# Design review: a nanobody against an actinomycete endoribonuclease

The starting design was a 117-residue nanobody (VHH) that had no reliably defined position on its target, an endoribonuclease from Actinomycetes. All structures and outcomes described here are predictions of a structural model, plausible but untested by experiment.

Target sequence: MTNLAPASPAEARHPYSPVRSTEAGLVYISGQLGIVDGKVVDGGIVHETRQALANVRSKLASAGLELRHLVKITVYLASMDDRNAMDAIYQETLPEPLPARTCIAVAELPYKARVEFDAIAARD

Starting nanobody: DVQLVESGGGVVQPGGSLRLSCVASGYTSDIAVTGWYRQAPGKEREKVAHIWDDGDAEYADSAKGRFTISRDESKNTVYLQMNSLRPEDTAAYYCRAINARNAKPYWGQGTLVTVSS

Backbone model:
Amino acid sequence: MTNLAPASPAEARHPYSPVRSTEAGLVYISGQLGIVDGKVVDGGIVHETRQALANVRSKLASAGLELRHLVKITVYLASMDDRNAMDAIYQETLPEPLPARTCIAVAELPYKARVEFDAIAARD
Amino acid sequence: DVQLVESGGGVVQPGGSLRLSCVASGYTSDIAVTGWYRQAPGKEREKVAHIWDDGDAEYADSAKGRFTISRDESKNTVYLQMNSLRPEDTAAYYCRAINARNAKPYWGQGTLVTVSS
């Protein structure tokens, strides 16, 4: 017997979990792009970073967490030329203490996005 | 480039109100977010509020419930309405804007707010 999927198309039929918790209190969040309704937001790296971090915040909220619970972020950029602009928004958005971070450039991101955040959080 | 000019500062009694204005000129279509920062004597500059080009606003805890940031696109102006002012709100207030494509910051000259009886 198959249970019906949740109503949200974004949560149904993905080959991955949007959020996964462990009993030890670690929370893994799938990569977040600057996407609304399946489309990358207009406005370049600044608006994409804002939206991608808002999407991280939304996934944290679904697990009862906030940005302050982040312990590790990996930043994927379409170009390292965007790092300083991404950082300006990143630093204004994230609270202290900042999570550990890796930041690299990649060949291509889904939807031709400019930035993606991969995040790990820990419960209090 | 973008130039920012603040106005509206002054002396006001505790509990009073002031409205600060930040007028932008130059290539203003590239501004993603405009905000207000303040610096009291002997203290570090701190964020007060900012508003995105879509109208979404965010506030520091010290400003929530008392201050309102707003934008008038037709005048290229961002306002900070400050109500219920307290002596600890005394500071130089600076407007800051960030370019959408590279996050280059622009700063105004500042306007002084003094809250005292």

Residues are numbered sequentially along each chain, not by an antibody scheme. Each mutant was made from, and compared with, the best design up to that point, called the baseline.

## 1. D53A, A100H and N102E

The first mutant removed the charge of Asp53 in the binder's CDR2 and replaced Ala100 and Asn102 in CDR3, none of which had assignable contacts. The calculation disfavored it. Its placement was also uncertain, so no contact could explain the result.

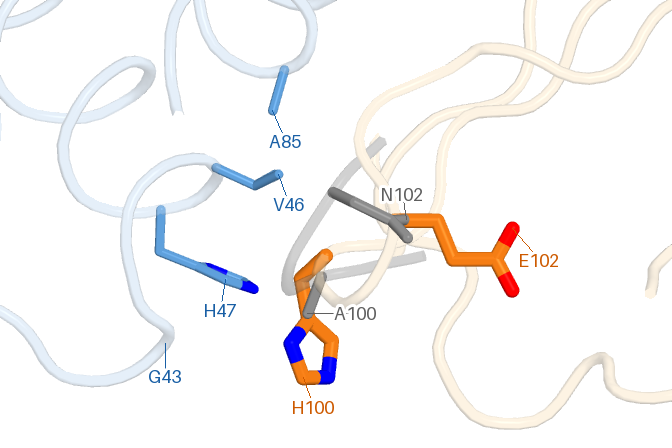
A100H and N102E near target Gly43, Val46, His47 and Ala85, with old side chains in gray, new ones in orange and target residues in blue. In every panel, a dashed line is a polar contact in that particular model; the description keeps to bonds found in a majority of the models.

## 2. W52Q

Binder Trp52 in CDR2, with no established partner, became a smaller, polar glutamine. This mutant was disfavored, and the starting design remained the baseline. The loss of aromatic surface may have mattered, but neither pose was dependable enough to tell.

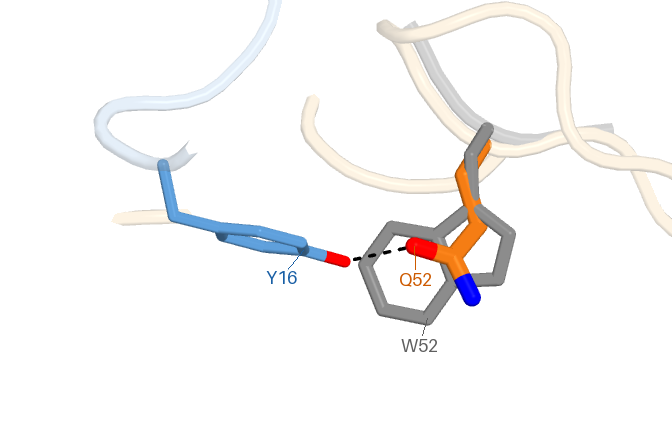
W52Q beside target Tyr16, with the old binder superimposed on the new pose.

## 3. A32Y, H50N and A100D

One residue changed in each binder loop: Ala32 in CDR1, His50 in CDR2 and Ala100 in CDR3, all without defined contacts. The modelled interface improved greatly, and the mutant became the baseline.

The nanobody now sat on a largely helical patch. Its Tyr32 lay against target Val46, His47, Arg50 and Ile89, its Asn50 hydrogen-bonded to the side chain and backbone of target Glu92, and its Asp100 packed against and hydrogen-bonded to target His47. A broad ring flanked by directional polar bonds probably settled the orientation, although no single replacement could be credited.

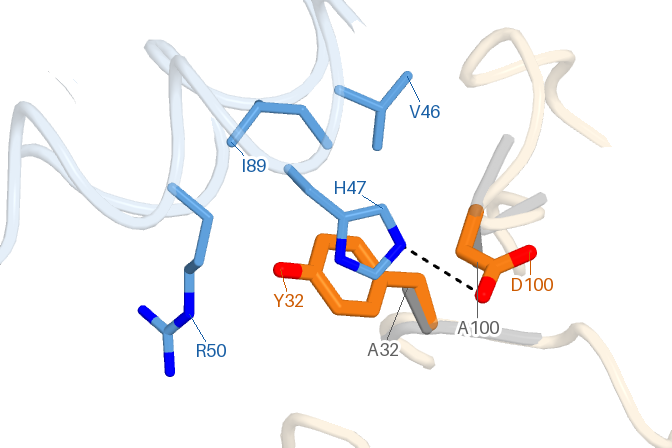
A32Y and A100D with target Val46, His47, Arg50 and Ile89, the old binder overlaid on the new pose.

## 4. Y32D, E58L and I98R

These replacements affected the binder's Tyr32, nestled by target Val46 and Ile89; Glu58 in CDR2, salt-bridged to target Arg57; and Ile98 in CDR3, resting on target Ala88 and Glu92. The calculation strongly disfavored the combination, which could no longer be placed reliably. Putting charges at two packing positions was a plausible cause, but the effects were not separated.

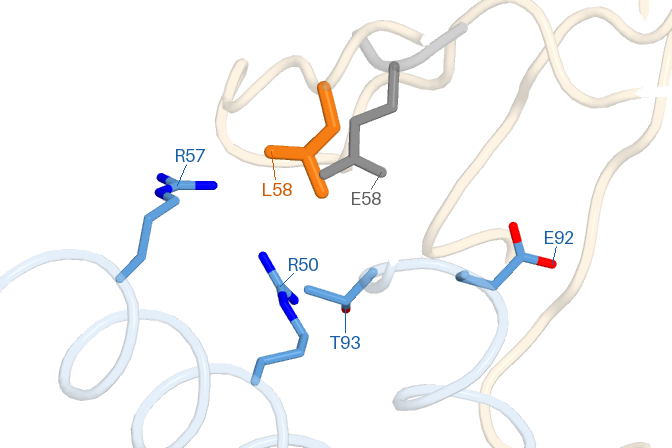
E58L with target Arg50, Arg57, Glu92 and Thr93.

## 5. Y32H, R96K and D100Y

The binder's Tyr32 packing ring became histidine, its CDR3 Arg96, paired with target Glu92, became lysine, and its Asp100, bonded to target His47, became tyrosine. The modelled interface deteriorated sharply, leaving no trustworthy pose. A smaller ring, a cation with different bonding geometry and extra bulk beside target His47 could each have contributed.

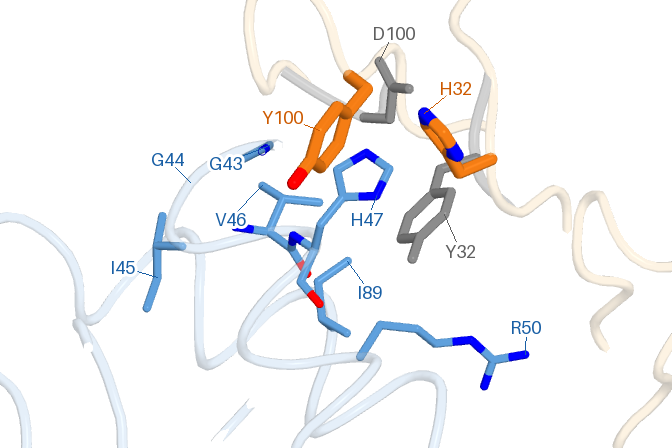
Y32H and D100Y with target Gly43, Gly44, Ile45, Val46, His47, Arg50 and Ile89, the mutant overlaid on the earlier pose.

## 6. E58S

Serine replaced binder Glu58, which had formed a salt bridge with target Arg57. The calculation favored the change, and it was carried forward.

Ser58 only grazed target Glu92, but the binder's framework Lys47 gained a hydrogen bond to the backbone of target Leu94. The lost bridge may have been dispensable because binder Asp56 also reached target Arg57. Removing an acid near target Glu92 may also have eased repulsion.

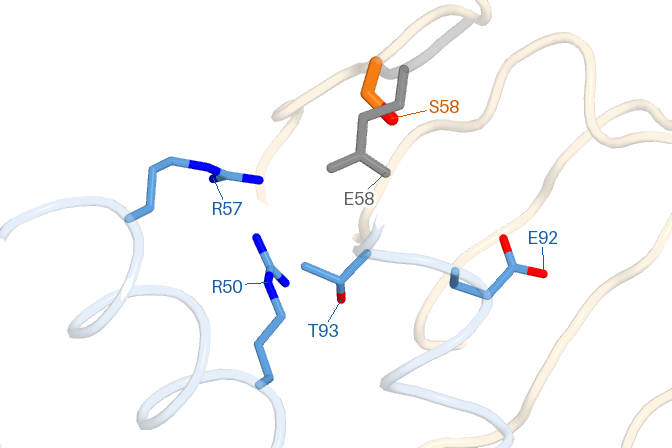
E58S among target Arg50, Arg57, Glu92 and Thr93.

## 7. D56E, R96H and N102F

In the baseline, CDR2 Asp56 formed salt bridges with target Arg50 and Arg57, binder Arg96 paired with target Glu92, and binder Asn102 brushed target Val46 and Ala85. Replacing all three was strongly disfavored.

Glu56 kept both bridges, His96 made a hydrogen bond in place of the ion pair, and Phe102 remained peripheral. Binder Asp100 stopped packing against target His47. The phenyl ring may have disturbed CDR3 while burying little surface, though the lost charge at position 96 could also have been costly.

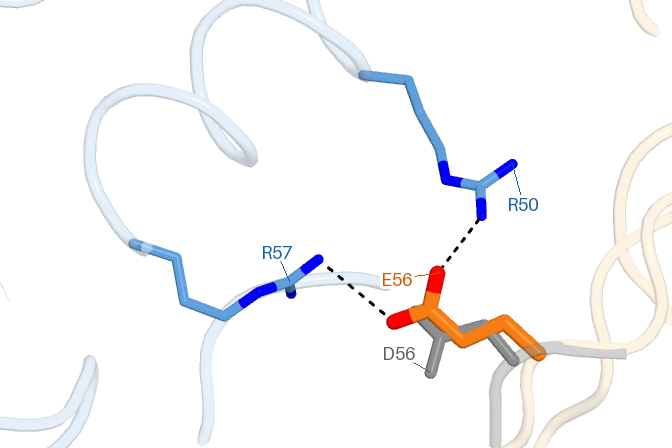
D56E facing target Arg50 and Arg57.

## 8. A103L

Binder Ala103, whose methyl group in CDR3 rested on target Ala85, was enlarged to leucine. A large deterioration of the modelled interface followed.

Leu103 reached target Val46, Ala85 and Ala88, but binder Ile98 lost its packing on target Ala88, as did binder Asp100 on target His47. The branched side chain probably wedged its neighbors away, gaining contacts at the expense of more useful ones.

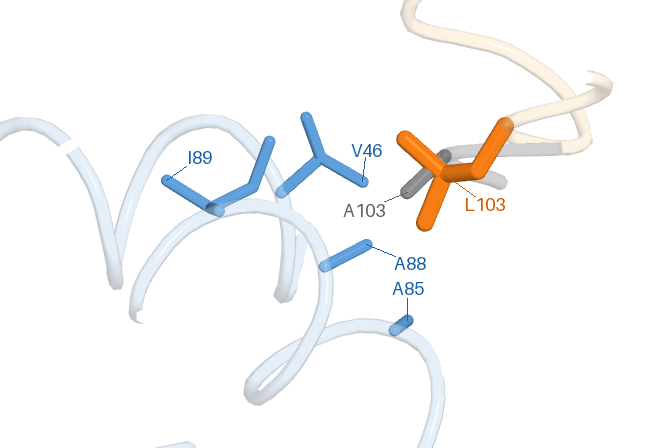
A103L with target Val46, Ala85, Ala88 and Ile89.

## 9. A103G

This replacement removed the binder's Ala103 methyl group from its contact with target Ala85. The modelled interface was about as good as before, and alanine was kept.

Gly103 made only glancing contacts. Binder Asp53 gained a salt bridge with target Arg50, and binder Arg96 a hydrogen bond to target Gln91. Meanwhile, binder Asp56 lost its bridge to target Arg57, and binder Asp100 its hold on target His47. Gains and losses appeared to cancel.

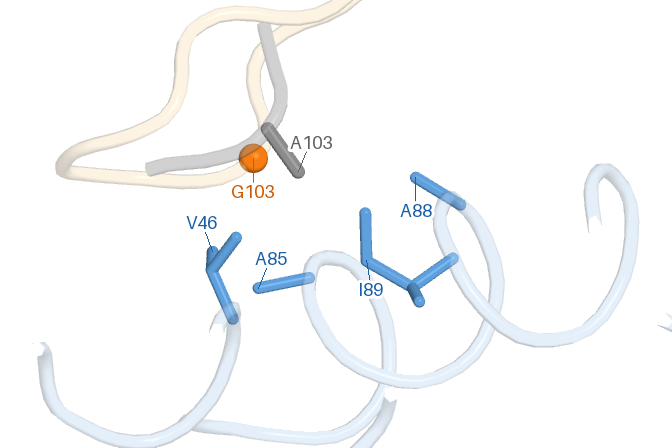
A103G with target Val46, Ala85, Ala88 and Ile89.

## 10. Y32A, N50H and D100A

Three binder residues reverted to their starting identities: Tyr32, which covered target Val46, His47, Arg50 and Ile89; Asn50, bonded to target Glu92; and Asp100, bonded to target His47. The calculation disfavored this by a wide margin.

The pose shifted, leaving Ala32 and His50 with only faint contacts. Ala100 made a backbone hydrogen bond to target Val46, and binder Trp52 and Asp53 found partners around target His47. However, binder Val33 left target Glu92, and binder Lys47 lost the backbone of target Gln91 and Leu94. Together, the three replaced residues seemed to hold the wider interface in register.

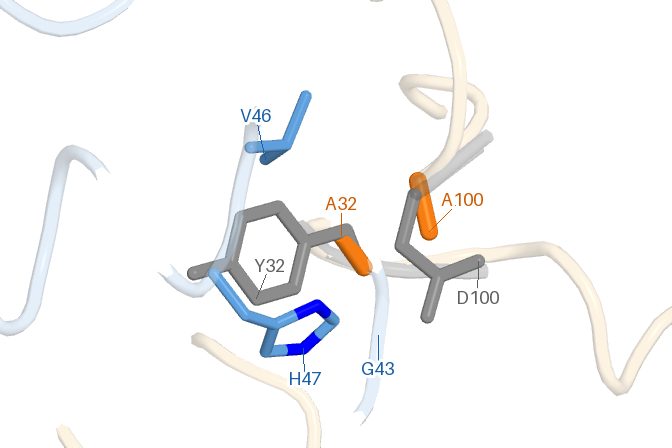
Y32A and D100A near target Gly43, Val46 and His47, with the old binder superimposed on the new pose.

## 11. D56E, S58M and R96H

The binder's Asp56 had bridged target Arg50 and Arg57, while its Ser58 skimmed target Glu92 and its Arg96 paired with that same glutamate. With these replaced, the modelled interface improved, giving a new baseline.

Glu56 retained both bridges, Met58 packed against target Thr93, and His96 hydrogen-bonded to target Glu92, against which framework Tyr37 now also packed. Mutant 7 shared two of these replacements, so the contrast suggested that the nonpolar reach of Met58 helped, that Phe102 had hurt, or both.

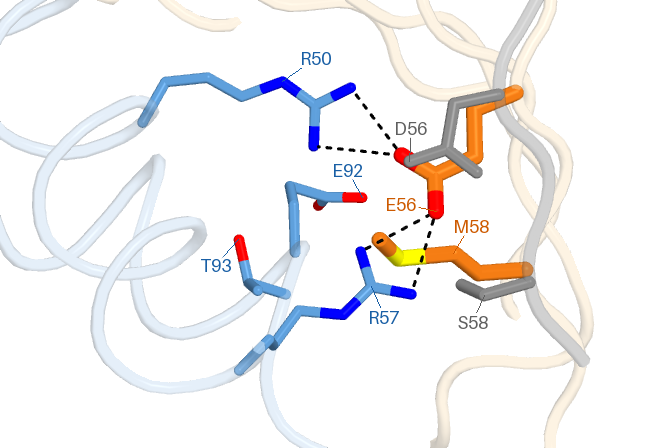
D56E and S58M with target Arg50, Arg57, Glu92 and Thr93.

## 12. Y32F, N50R and E56D

Binder Tyr32, on the patch around target Val46, lost its hydroxyl; binder Asn50, bonded to target Glu92, became arginine; and binder Glu56, bridging the two target arginines, was shortened. The mutant was disfavored.

Phe32 and Asp56 kept the same partners. The new arginine packed against target Glu92 but hydrogen-bonded only to its backbone, and binder Trp52 gained contact with target Thr93. That glutamate lost its packing with binder Tyr37 and its hydrogen bonds with binder Lys47 and His96. Crowding by arginine was a likely cause, though it was not tested alone.

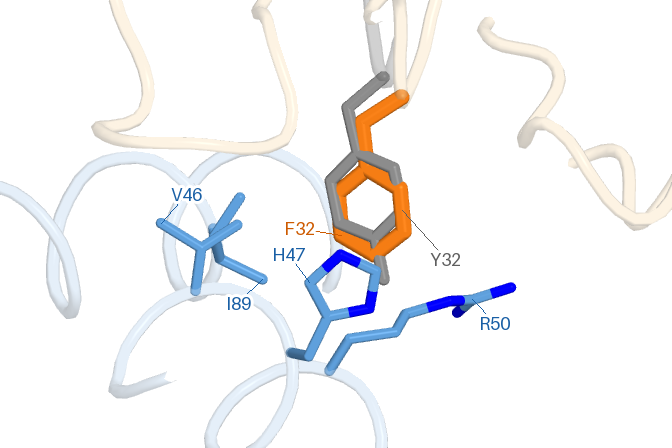
Y32F against target Val46, His47, Arg50 and Ile89.

## 13. D100E

Binder Asp100, which packed against and hydrogen-bonded to target His47, was lengthened by one methylene. The calculation showed no real preference, and aspartate stayed. Glu100 only brushed target Val46 and His47, suggesting that the hydrogen bond was not essential in this baseline.

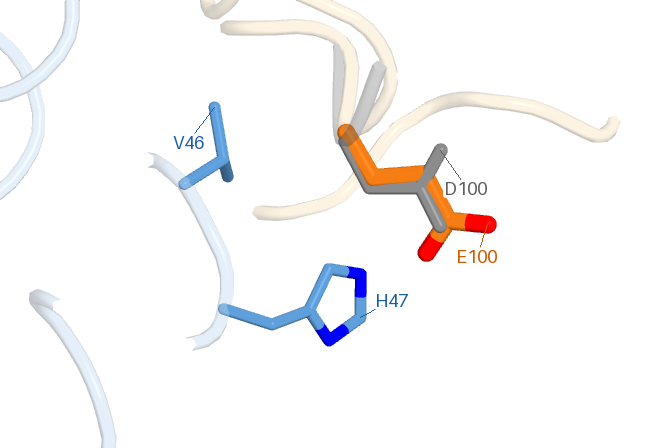
D100E beside target Val46 and His47.

## 14. A103Y

Tyrosine took the place of binder Ala103, which sat against target Ala85. The modelled interface deteriorated. Tyr103 contacted target Val46, Asn84 and Ala85, so the contacts alone did not explain the decline. Taken with leucine and glycine, the result suggested that this position had little room for bulk.

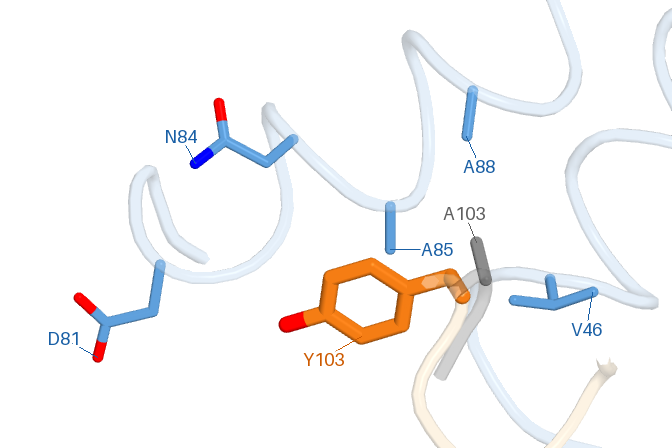
A103Y with target Val46, Asp81, Asn84, Ala85 and Ala88.

## 15. W52L

Binder Trp52, whose indole lay across target Arg50, Ile89 and Glu92, became leucine. This single replacement was heavily disfavored, and the nanobody's placement became uncertain. Since glutamine had also been disfavored here in the starting design, the position probably needed a large, flat ring, which a smaller hydrophobic group could not replace.

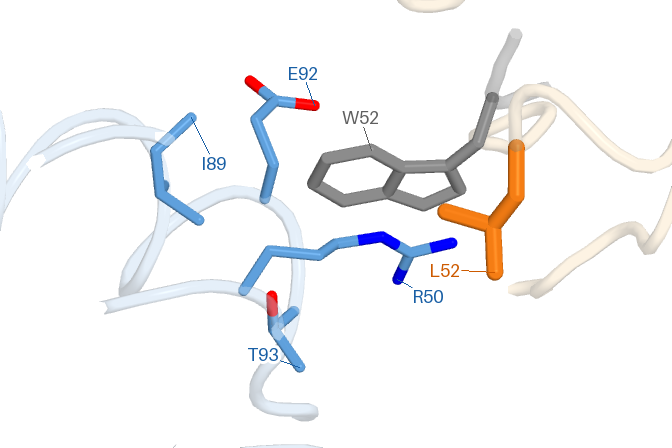
W52L with target Arg50, Ile89, Glu92 and Thr93, the mutant overlaid on the earlier pose.

## 16. N102D

Binder Asn102, in light contact with target Val46 and Ala85, was exchanged for aspartate. The modelled interface neither improved nor deteriorated appreciably, and the baseline stood. Asp102 remained marginal, while binder Asp100 gained a backbone hydrogen bond to target His47. This edge position apparently tolerated a charge on a side chain of similar size.

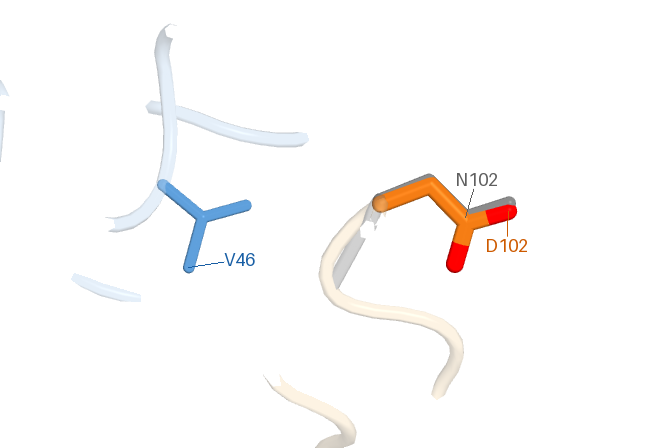
N102D next to target Val46.

## The resulting design and what the target wants

Mutant 11 was the best design overall, strongly favored over the start and with a confidently predicted interface. It carried A32Y, H50N, D56E, E58M (by way of serine), R96H and A100D.

Final nanobody: DVQLVESGGGVVQPGGSLRLSCVASGYTSDIYVTGWYRQAPGKEREKVANIWDDGEAMYADSAKGRFTISRDESKNTVYLQMNSLRPEDTAAYYCHAINDRNAKPYWGQGTLVTVSS

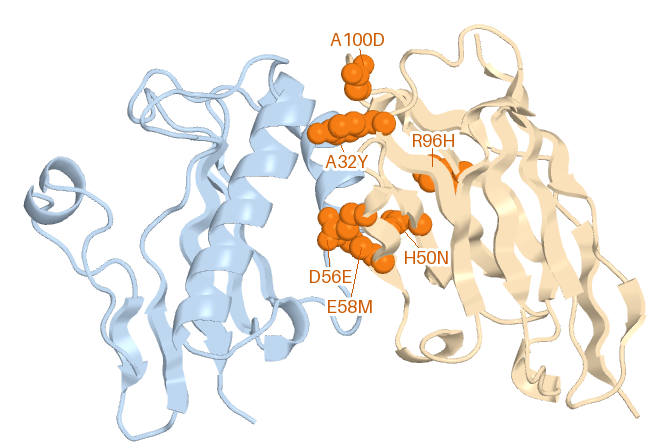
The final complex, with the target in pale blue, the binder in pale orange and side chains that differ from the start as orange spheres.

The predictions favored aromatic rings at binder positions 32 and 52, together covering target Val46, His47, Arg50 and Ile89. The case for Trp52 rested on single replacements, whereas Tyr32 was only ever changed in combination. Alongside, binder Asp54 and Glu56 supplied acids for target Arg50, with Glu56 also reaching target Arg57. Uncharged residues were preferred at binder position 58, where methionine met target Thr93.

Target Glu92 was the other focus. The favored design surrounded it with hydrogen bonds from binder Tyr37, Asn50 and His96 and nonpolar packing from binder Val33 and Ile98, while binder Lys47 held the target backbone at Gln91, Glu92 and Leu94. Elsewhere in CDR3, the calculation accepted either acid at position 100, asparagine or aspartate at 102, and alanine or glycine at 103.

The predictions argued most directly against shrinking binder Trp52 or adding bulk at position 103. On the less certain evidence of combined replacements, they also discouraged charges at binder positions 32 and 98, arginine at 50, and aromatic rings at 100 and 102.